The target was the dihydrolipoamide succinyltransferase component (E2) from Gammaproteobacteria.

Target sequence: MSSVDILVPDLPESVADATVATWHKKPGDAVVRDEVLVEIETDKVVLEVPASADGILDAVLEDEGTTVTSRQILGRPA

Starting antibody Fv, numbered sequentially along its heavy (H:) and light (L:) chains: VH: QVQLVQSGAEVKKPGASVKVSCKAFGYTFTKHHIHWVRQAPGQGLEWVGRIWPKTDRTKYAQKFQGRVTMTRDTSISTAYMELSRLRSDDTAVYYCARKSNILGSNAFDVWGQGTMVTVSS VL: DIQMTQSPSSVSASVGDRVTIACRASQDIDNRLNWYQQRPGKAPQLLIYAASNLQSGVPSRFSGSGSGTDFTLTINSLQPEDFATYYCQQEYSSPATFGGGTKLEIK

Folding the sequences together gives this model.
Amino acid sequence: MSSVDILVPDLPESVADATVATWHKKPGDAVVRDEVLVEIETDKVVLEVPASADGILDAVLEDEGTTVTSRQILGRPA
Amino acid sequence: QVQLVQSGAEVKKPGASVKVSCKAFGYTFTKHHIHWVRQAPGQGLEWVGRIWPKTDRTKYAQKFQGRVTMTRDTSISTAYMELSRLRSDDTAVYYCARKSNILGSNAFDVWGQGTMVTVSS
Amino acid sequence: DIQMTQSPSSVSASVGDRVTIACRASQDIDNRLNWYQQRPGKAPQLLIYAASNLQSGVPSRFSGSGSGTDFTLTINSLQPEDFATYYCQQEYSSPATFGGGTKLEIK
């Protein structure tokens, strides 16, 4: 079973970067597939990033308030 | 010029509280975390916590949970750290530091000059 | 918490020498390691971020390398102003943790 990094979604061409708004999980928490893990704020919308599988969140690599861009790793499952 | 300027040295008795200020210059205060790091005399660096000024949200090291409060006033670009129920082993220089928001970096790229807090009877 | 171990704890060297300082993480932290210099009586200053990237304004005699658990700061051709204490710090997970420091002294 491959672990899948939690990534910033592809942002529209008109949006250069975004800010991590809210993490709903912390390292060590169980996660369920499709559960929203983190929200990413752009100047236009808030994007929700769901878990791709059941698992344990091992690390938060980009804290709330961090500037991020398309496909940047936000966190890692165990 | 990007700069963090801290309040002056404090001498306190055990059981008291201290509040250290950290005023930011030369950048948008709400775009960067402020972290607090302390250093006991002759010792290394110890992370205390951080605040995100935009949202007032904080994280504290477990060791300080329940004794530390981090706040800010965005109208004057100033962060504060208050440590209560002081004891002699809280004697240290307390630094504020700005977290970089350059893509690929979360390092502490700007540091205040430090505030010596001495706790003695 | 991720423990960061620095070695040596101190080193004596002469102006012009090449010095290497090691930092080891208790788990894989990718390249999420920073180096700071602290001169006596001063606040720390950022030297290297993301293991190998030189902070703006830092002389090119400083370099960083490594990934995973083992990291190295190298100072080529020491200058008088380089006598200081050096700290590594991981940014992989909260809480941020620092190595115990390496004091670089003039021989």
């Amino acid at each position: 079973m491959s672990s899948v990094d939690i990534l910033v979604p592809d942002l529209p061409e008109s949006v250069a970067d975004a800010t991590v708004a809210t993490w709903h999980k912390k390292p060590g928490d169980a996660v369920v597939r499709d559960e929203v893990l983190v929200e990413i704020e752009t100047d236009k919308v808030v994007l929700e990033v769901p878990a791709s599988a059941d698992g344990i969140l091992d690390a938060v690599l980009e804290d709330e308030g961090t500037t991020v861009t398309s496909r940047q790793i936000l966190g890692r499952p165990a | 010029q990007v700069q963090l300027v801290q309040s002056g040295a404090e001498v306190k008795k055990p059981g008291a509280s201290v509040k250290v200020s950290c005023k930011a210059f030369g950048y948008t205060f709400t775009k960067h975390h402020i972290h607090w790091v302390r250093q006991a005399p002759g010792q290394g660096l110890e992370w205390v916590g951080r605040i995100w000024p935009k949202t007032d949200r904080t994280k504290y090291a477990q060791k300080f949970q329940g004794r530390v409060t981090m706040t800010r006033d965005t109208s004057i670009s100033t962060a504060y750290m208050e440590l209560s129920r002081l004891r002699s082993d809280d004697t240290a220089v307390y630094y504020c530091a700005r977290k970089s928001n350059i893509l690929g970096s979360n390092a502490f790229d700007v540091w205040g000059q430090g505030t010596m807090v001495t706790v003695s009877s | 918490d991720i423990q960061m171990t620095q070695s040596p704890s101190s080193v004596s060297a002469s102006v012009g020498d090449r010095v290497t300082i090691a930092c080891r993480a208790s788990q894989d932290i990718d390249n999420r390691l920073n180096w700071y210099q602290q001169r006596p009586g001063k606040a720390p200053q950022l030297l290297i971020y993301a293991a190998s990237n030189l902070q703006s304004g830092v002389p090119s005699r400083f370099s960083g390398s490594g990934s995973g658990t083992d990291f190295t700061l190298t100072i080529n051709s020491l200058q008088p102003e380089d006598f200081a204490t050096y700290y590594c710090q991981q940014e992989y997970s909260s809480p941020a943790t620092f190595g115990g420091g390496t004091k670089l002294e003039i021989k």

Every structure and every effect on binding described here was predicted by computation rather than measured.

The first candidate carried H:H33Y, and predicted binding was greatly reduced. In the parent sequence, H:His33 of CDR-H1 rested against target Asp63 and hydrogen-bonded to the backbone of target Glu64. The variant could not be placed reliably, but the longer tyrosine may have been too bulky so close to this target loop.

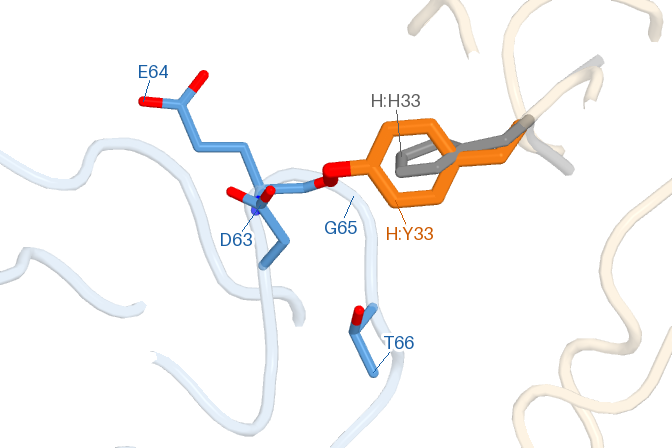
H:H33Y beside target Asp63, Glu64, Gly65 and Thr66, with the old side chain gray, the new one orange and target residues blue. Here and below, any dashes link polar atoms that lie close in one sampled model; some don't hold up in repeat predictions, and the text doesn't count them.

Pairing H:N101R with L:Y92L sharply reduced predicted binding. H:Asn101 in CDR-H3 had only grazed target Thr67, while L:Tyr92 in CDR-L3 had lain against target Ala59 and Leu61. Leucine might cover that nonpolar patch less well than an aromatic ring, but the new contacts were uncertain and either mutation could have been responsible.

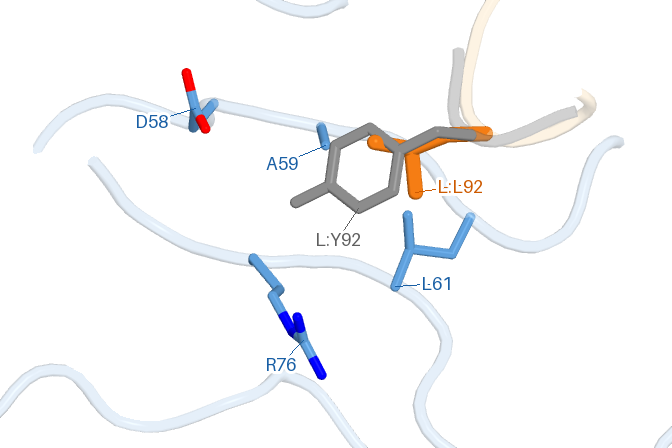
L:Y92L, overlaid on the parent's pose, with target Asp58, Ala59, Leu61 and Arg76.

With H:N101G alone, predicted binding was much reduced. The asparagine's marginal contact with target Thr67 did not explain so large an effect, and the variant gave no dependable structure. One possibility was that asparagine supported the shape of CDR-H3, which the more flexible glycine could not.

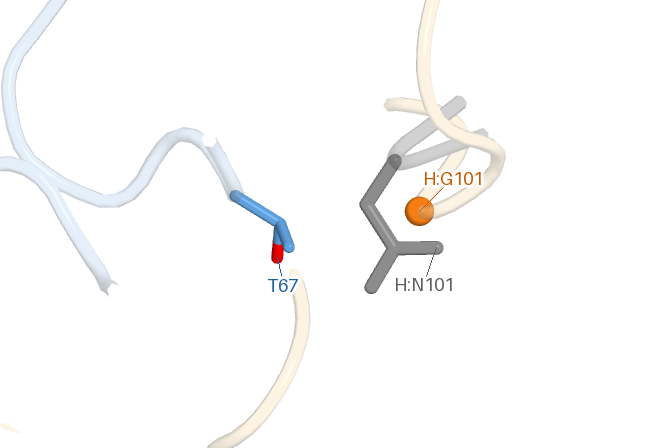
H:N101G next to target Thr67.

The next candidate combined H:L103T and L:R32K, which reduced predicted binding. H:Leu103 in CDR-H3 had contacted target Thr67, Val68 and Thr69. L:Arg32 in CDR-L1 had leaned on target Leu61, hydrogen-bonded to its backbone and formed a salt bridge with target Glu62. Neither replacement could be located with confidence. Threonine offers less nonpolar surface than leucine, and lysine keeps arginine's charge without its flat, branched hydrogen-bonding group, so either could have contributed.

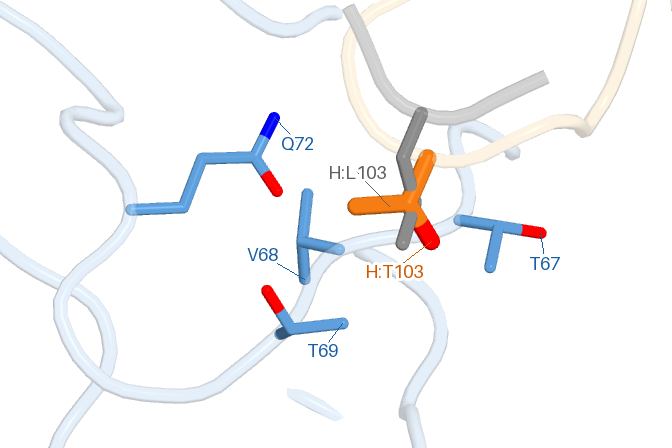
H:L103T with target Thr67, Val68, Thr69 and Gln72.

A large reduction in predicted binding followed H:K99E together with L:Y92L. H:Lys99 in CDR-H3 had donated a hydrogen bond to target Thr66. Glutamate cannot ordinarily do that, and its charge may have been repelled by the acidic target loop. However, the modelled complex was unreliable, and the tyrosine covering target Ala59 and Leu61 had again been removed, so the cause remained open.

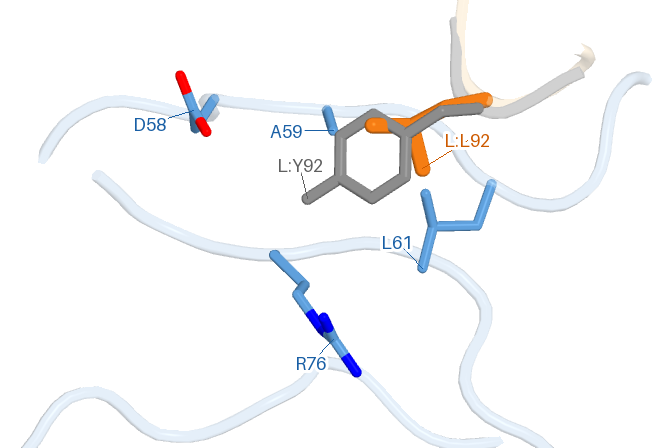
L:Y92L superimposed on the parent's pose, near target Asp58, Ala59, Leu61 and Arg76.

When H:H33R was combined with L:R32K, predicted binding was strongly reduced. These mutations replaced the histidine that met target Asp63 and Glu64 and the arginine that held target Leu61 and Glu62, and no trustworthy arrangement emerged. Arginine at H:33 might seem suited to acidic neighbours, but a complementary charge helps only if the side chain fits.

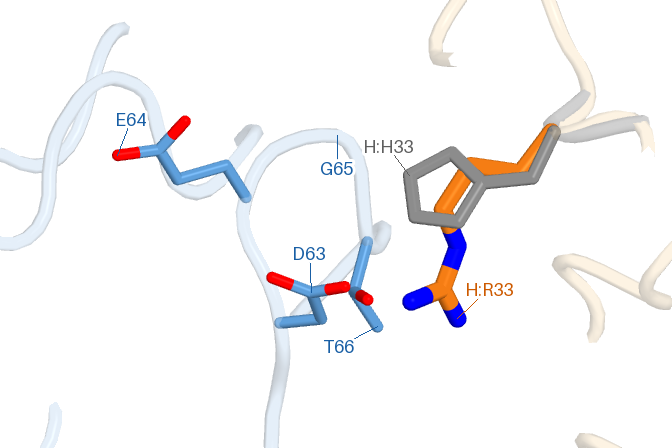
H:H33R, placed on the parent's pose, with target Asp63 through Thr66.

H:W52Y with L:D30S reduced predicted binding. H:Trp52 in CDR-H2 had spread across target Thr19, Glu64 and Gly65, and L:Asp30 in CDR-L1 had formed a salt bridge with target Arg76. The variant's geometry was unclear. A smaller ring would plausibly cover less surface, and serine lacks the charge for a salt bridge, but the two effects could not be separated.

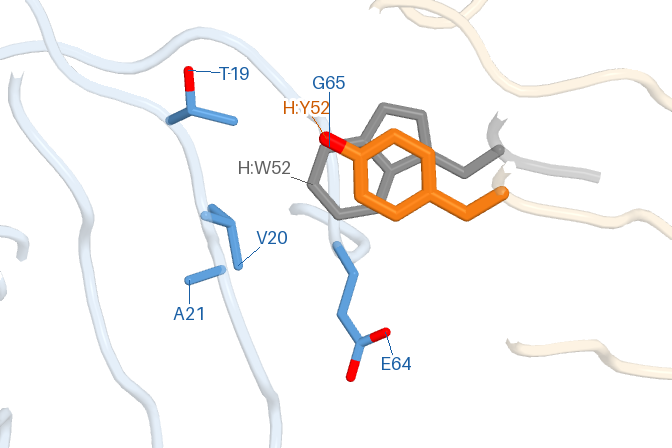
H:W52Y among target Thr19, Val20, Ala21, Glu64 and Gly65.

The single mutation H:R50W left predicted binding greatly reduced. H:Arg50 in CDR-H2 had made a salt bridge with target Asp63. Although the tryptophan's position was uncertain, the loss could be assigned to this site, and it probably reflected the missing charge, the bulk of a rigid ring, or both.

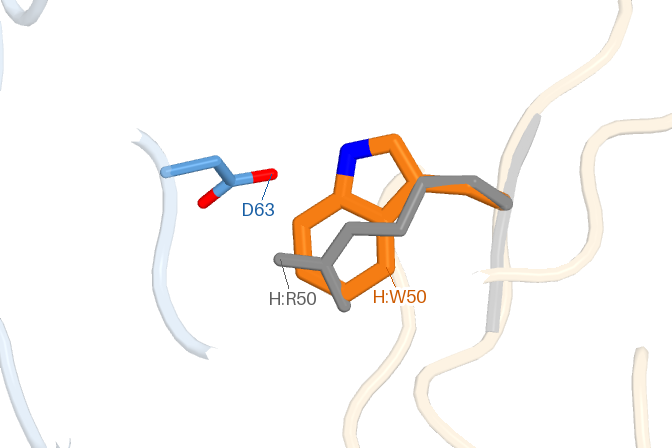
H:R50W overlaid on the parent's pose beside target Asp63.

For H:K54M plus L:D30Y, predicted binding was reduced. Both original residues had formed salt bridges, H:Lys54 of CDR-H2 with target Glu41 and L:Asp30 with target Arg76. Neutral replacements could preserve neither, and there was no reliable model to show whether they offered any packing in return. The starting design remained the parent sequence.

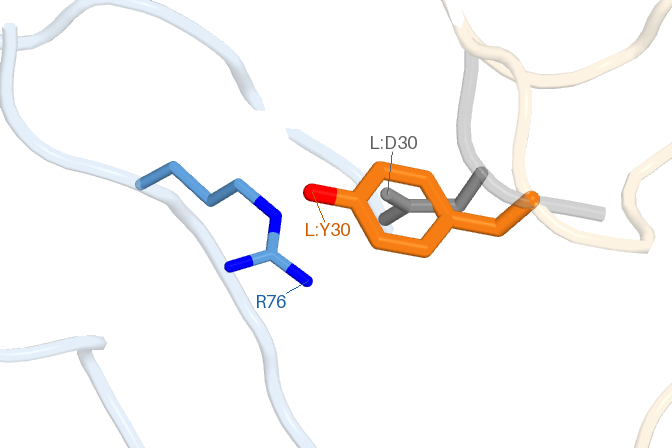
L:D30Y near target Arg76.

Combining H:T55R and H:R57K greatly improved predicted binding. In CDR-H2, H:Thr55 had made no consistent target contact, whereas H:Arg55 formed a salt bridge with target Glu41. H:Lys57 kept the salt bridge that arginine had made with target Glu64 and added hydrogen bonds to target Thr22 and the backbone of target Ala21. The extra positive charge probably suited this acidic surface, though neither mutation was tested alone. This candidate became the parent sequence.

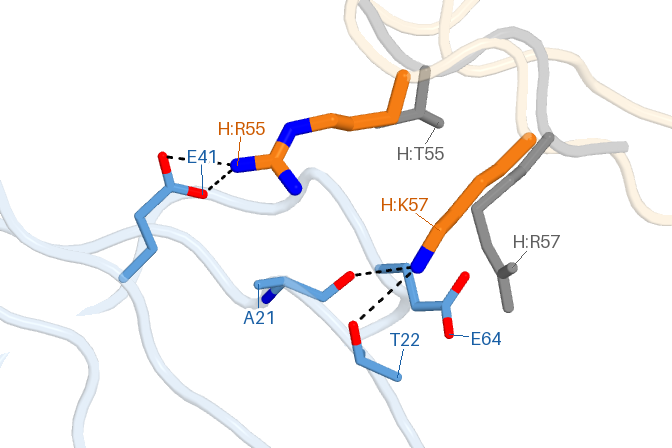
H:T55R and H:R57K with target Ala21, Thr22, Glu41 and Glu64.

On that background, H:R55F with L:D30A reduced predicted binding by a wide margin. The mutations removed the charges that had paired with target Glu41 and Arg76, respectively, and the new side chains could not be placed dependably. The result was consistent with a useful role for H:Arg55, without isolating it.

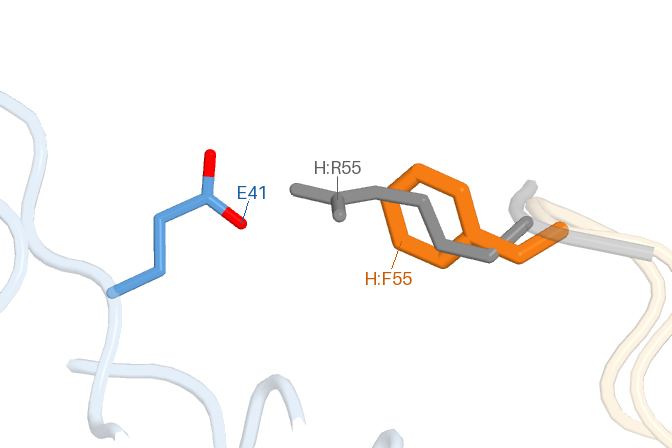
H:R55F beside target Glu41.

H:L103P improved predicted binding. Leucine had touched target Thr67, Val68 and Thr69, while proline sat against only the latter two, and H:Lys57 lost its hydrogen bonds to target Ala21 and Thr22. The contacts therefore did not explain the gain. Proline restricts the backbone and may have held CDR-H3 in a shape suited to the target. The mutation was carried forward.

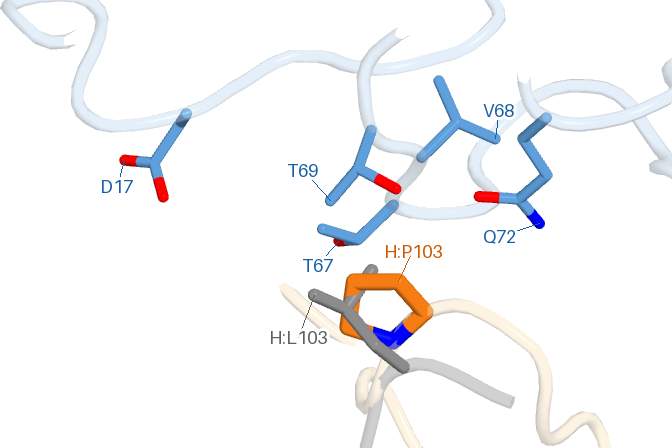
H:L103P with target Asp17, Thr67, Val68, Thr69 and Gln72.

With H:H33V and L:D30L added, predicted binding was improved. H:Val33 nestled against target Gly65, replacing histidine's contacts with target Asp63 and Glu64. L:Leu30 gave up the salt bridge to target Arg76 and only brushed that residue and target Leu61. Elsewhere, H:Arg50 gained a salt bridge with target Glu64, and H:Lys57 recovered its hydrogen bonds to target Ala21 and Thr22. A compact residue at H:33 may have let the target loop settle against CDR-H2, which would also fit the losses seen with tyrosine and arginine there. The credit could not be divided, and both mutations entered the parent sequence.

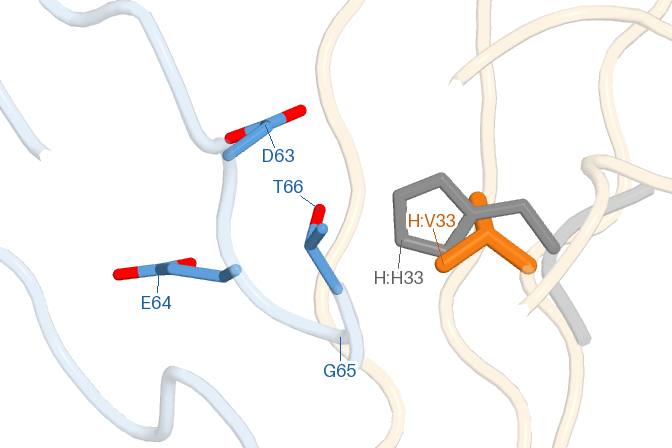
H:H33V alongside target Asp63, Glu64, Gly65 and Thr66.

After H:G104P, predicted binding was essentially unchanged. H:Gly104 in CDR-H3 had skimmed target Gln72, and proline made no lasting target contact. H:Lys99 gained packing against target Thr66, as did H:Pro103 against target Val68, but these brought no clear benefit and the parent sequence was retained.

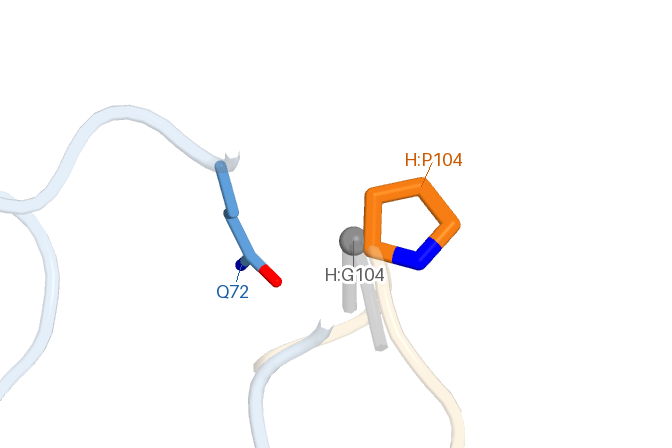
H:G104P near target Gln72.

The candidate bearing H:R55N and H:N106I showed reduced predicted binding. H:Arg55 had paired with target Glu41, and H:Asn106 in CDR-H3 had hydrogen-bonded to target Glu62. Neither replacement engaged the target consistently, and a salt bridge between H:Lys31 and target Asp17 also disappeared. These polar losses apparently outweighed new packing between H:Pro103 and target Val68, and the mutations were not kept.

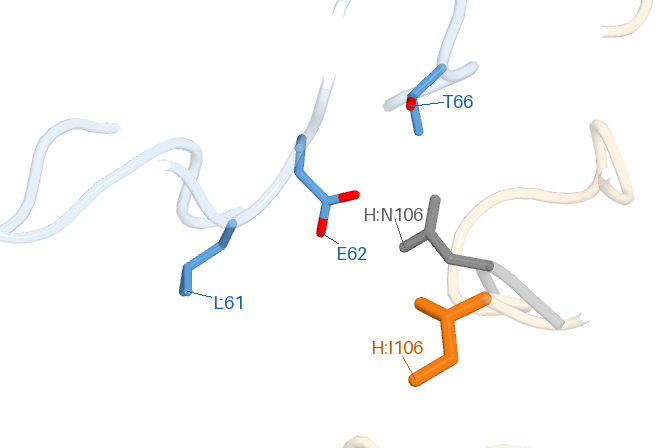
H:N106I with target Leu61, Glu62 and Thr66.

The best design overall carried H:H33V, H:T55R, H:R57K, H:L103P and L:D30L. Its interface was modelled with confidence, and its predicted binding was greatly improved over the start.

Final sequence: VH: QVQLVQSGAEVKKPGASVKVSCKAFGYTFTKHVIHWVRQAPGQGLEWVGRIWPKRDKTKYAQKFQGRVTMTRDTSISTAYMELSRLRSDDTAVYYCARKSNIPGSNAFDVWGQGTMVTVSS VL: DIQMTQSPSSVSASVGDRVTIACRASQDILNRLNWYQQRPGKAPQLLIYAASNLQSGVPSRFSGSGSGTDFTLTINSLQPEDFATYYCQQEYSSPATFGGGTKLEIK

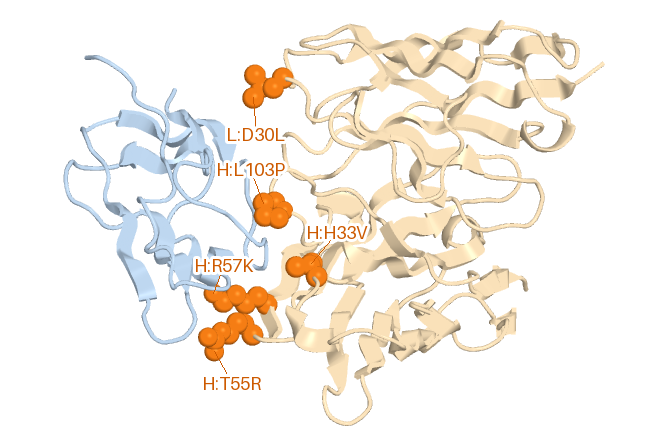
The whole final complex, with the target pale blue, the binder pale orange and side chains that differ from the start as orange spheres.

Against this target, the predictions favored a positively charged binder facing the acidic residues. CDR-H2 supplied most of that charge, with H:Arg50 reaching target Asp63 and Glu64, H:Lys59 reaching target Asp63, H:Lys57 reaching target Glu64, and H:Lys54 and H:Arg55 sharing target Glu41. H:Lys31 and L:Arg32 extended the pattern to target Asp17 and Glu62, while H:Lys99 and H:Asn106 donated hydrogen bonds to target Thr66 and Glu62.

For packing, the predictions favored keeping broad aromatic rings at H:52, over target Thr19, Ala21 and Gly65, and at L:92, over target Ala59 and Leu61. They also preferred proline at H:103, asparagine at H:101, and a compact valine at H:33 in combination with leucine at L:30, where the salt bridge to target Arg76 was dispensable. They argued against large side chains at H:33, glycine at H:101, and removing or reversing the positive charges at the interface, most clearly at H:50. Preferences drawn only from paired mutations remained less certain than those from single ones.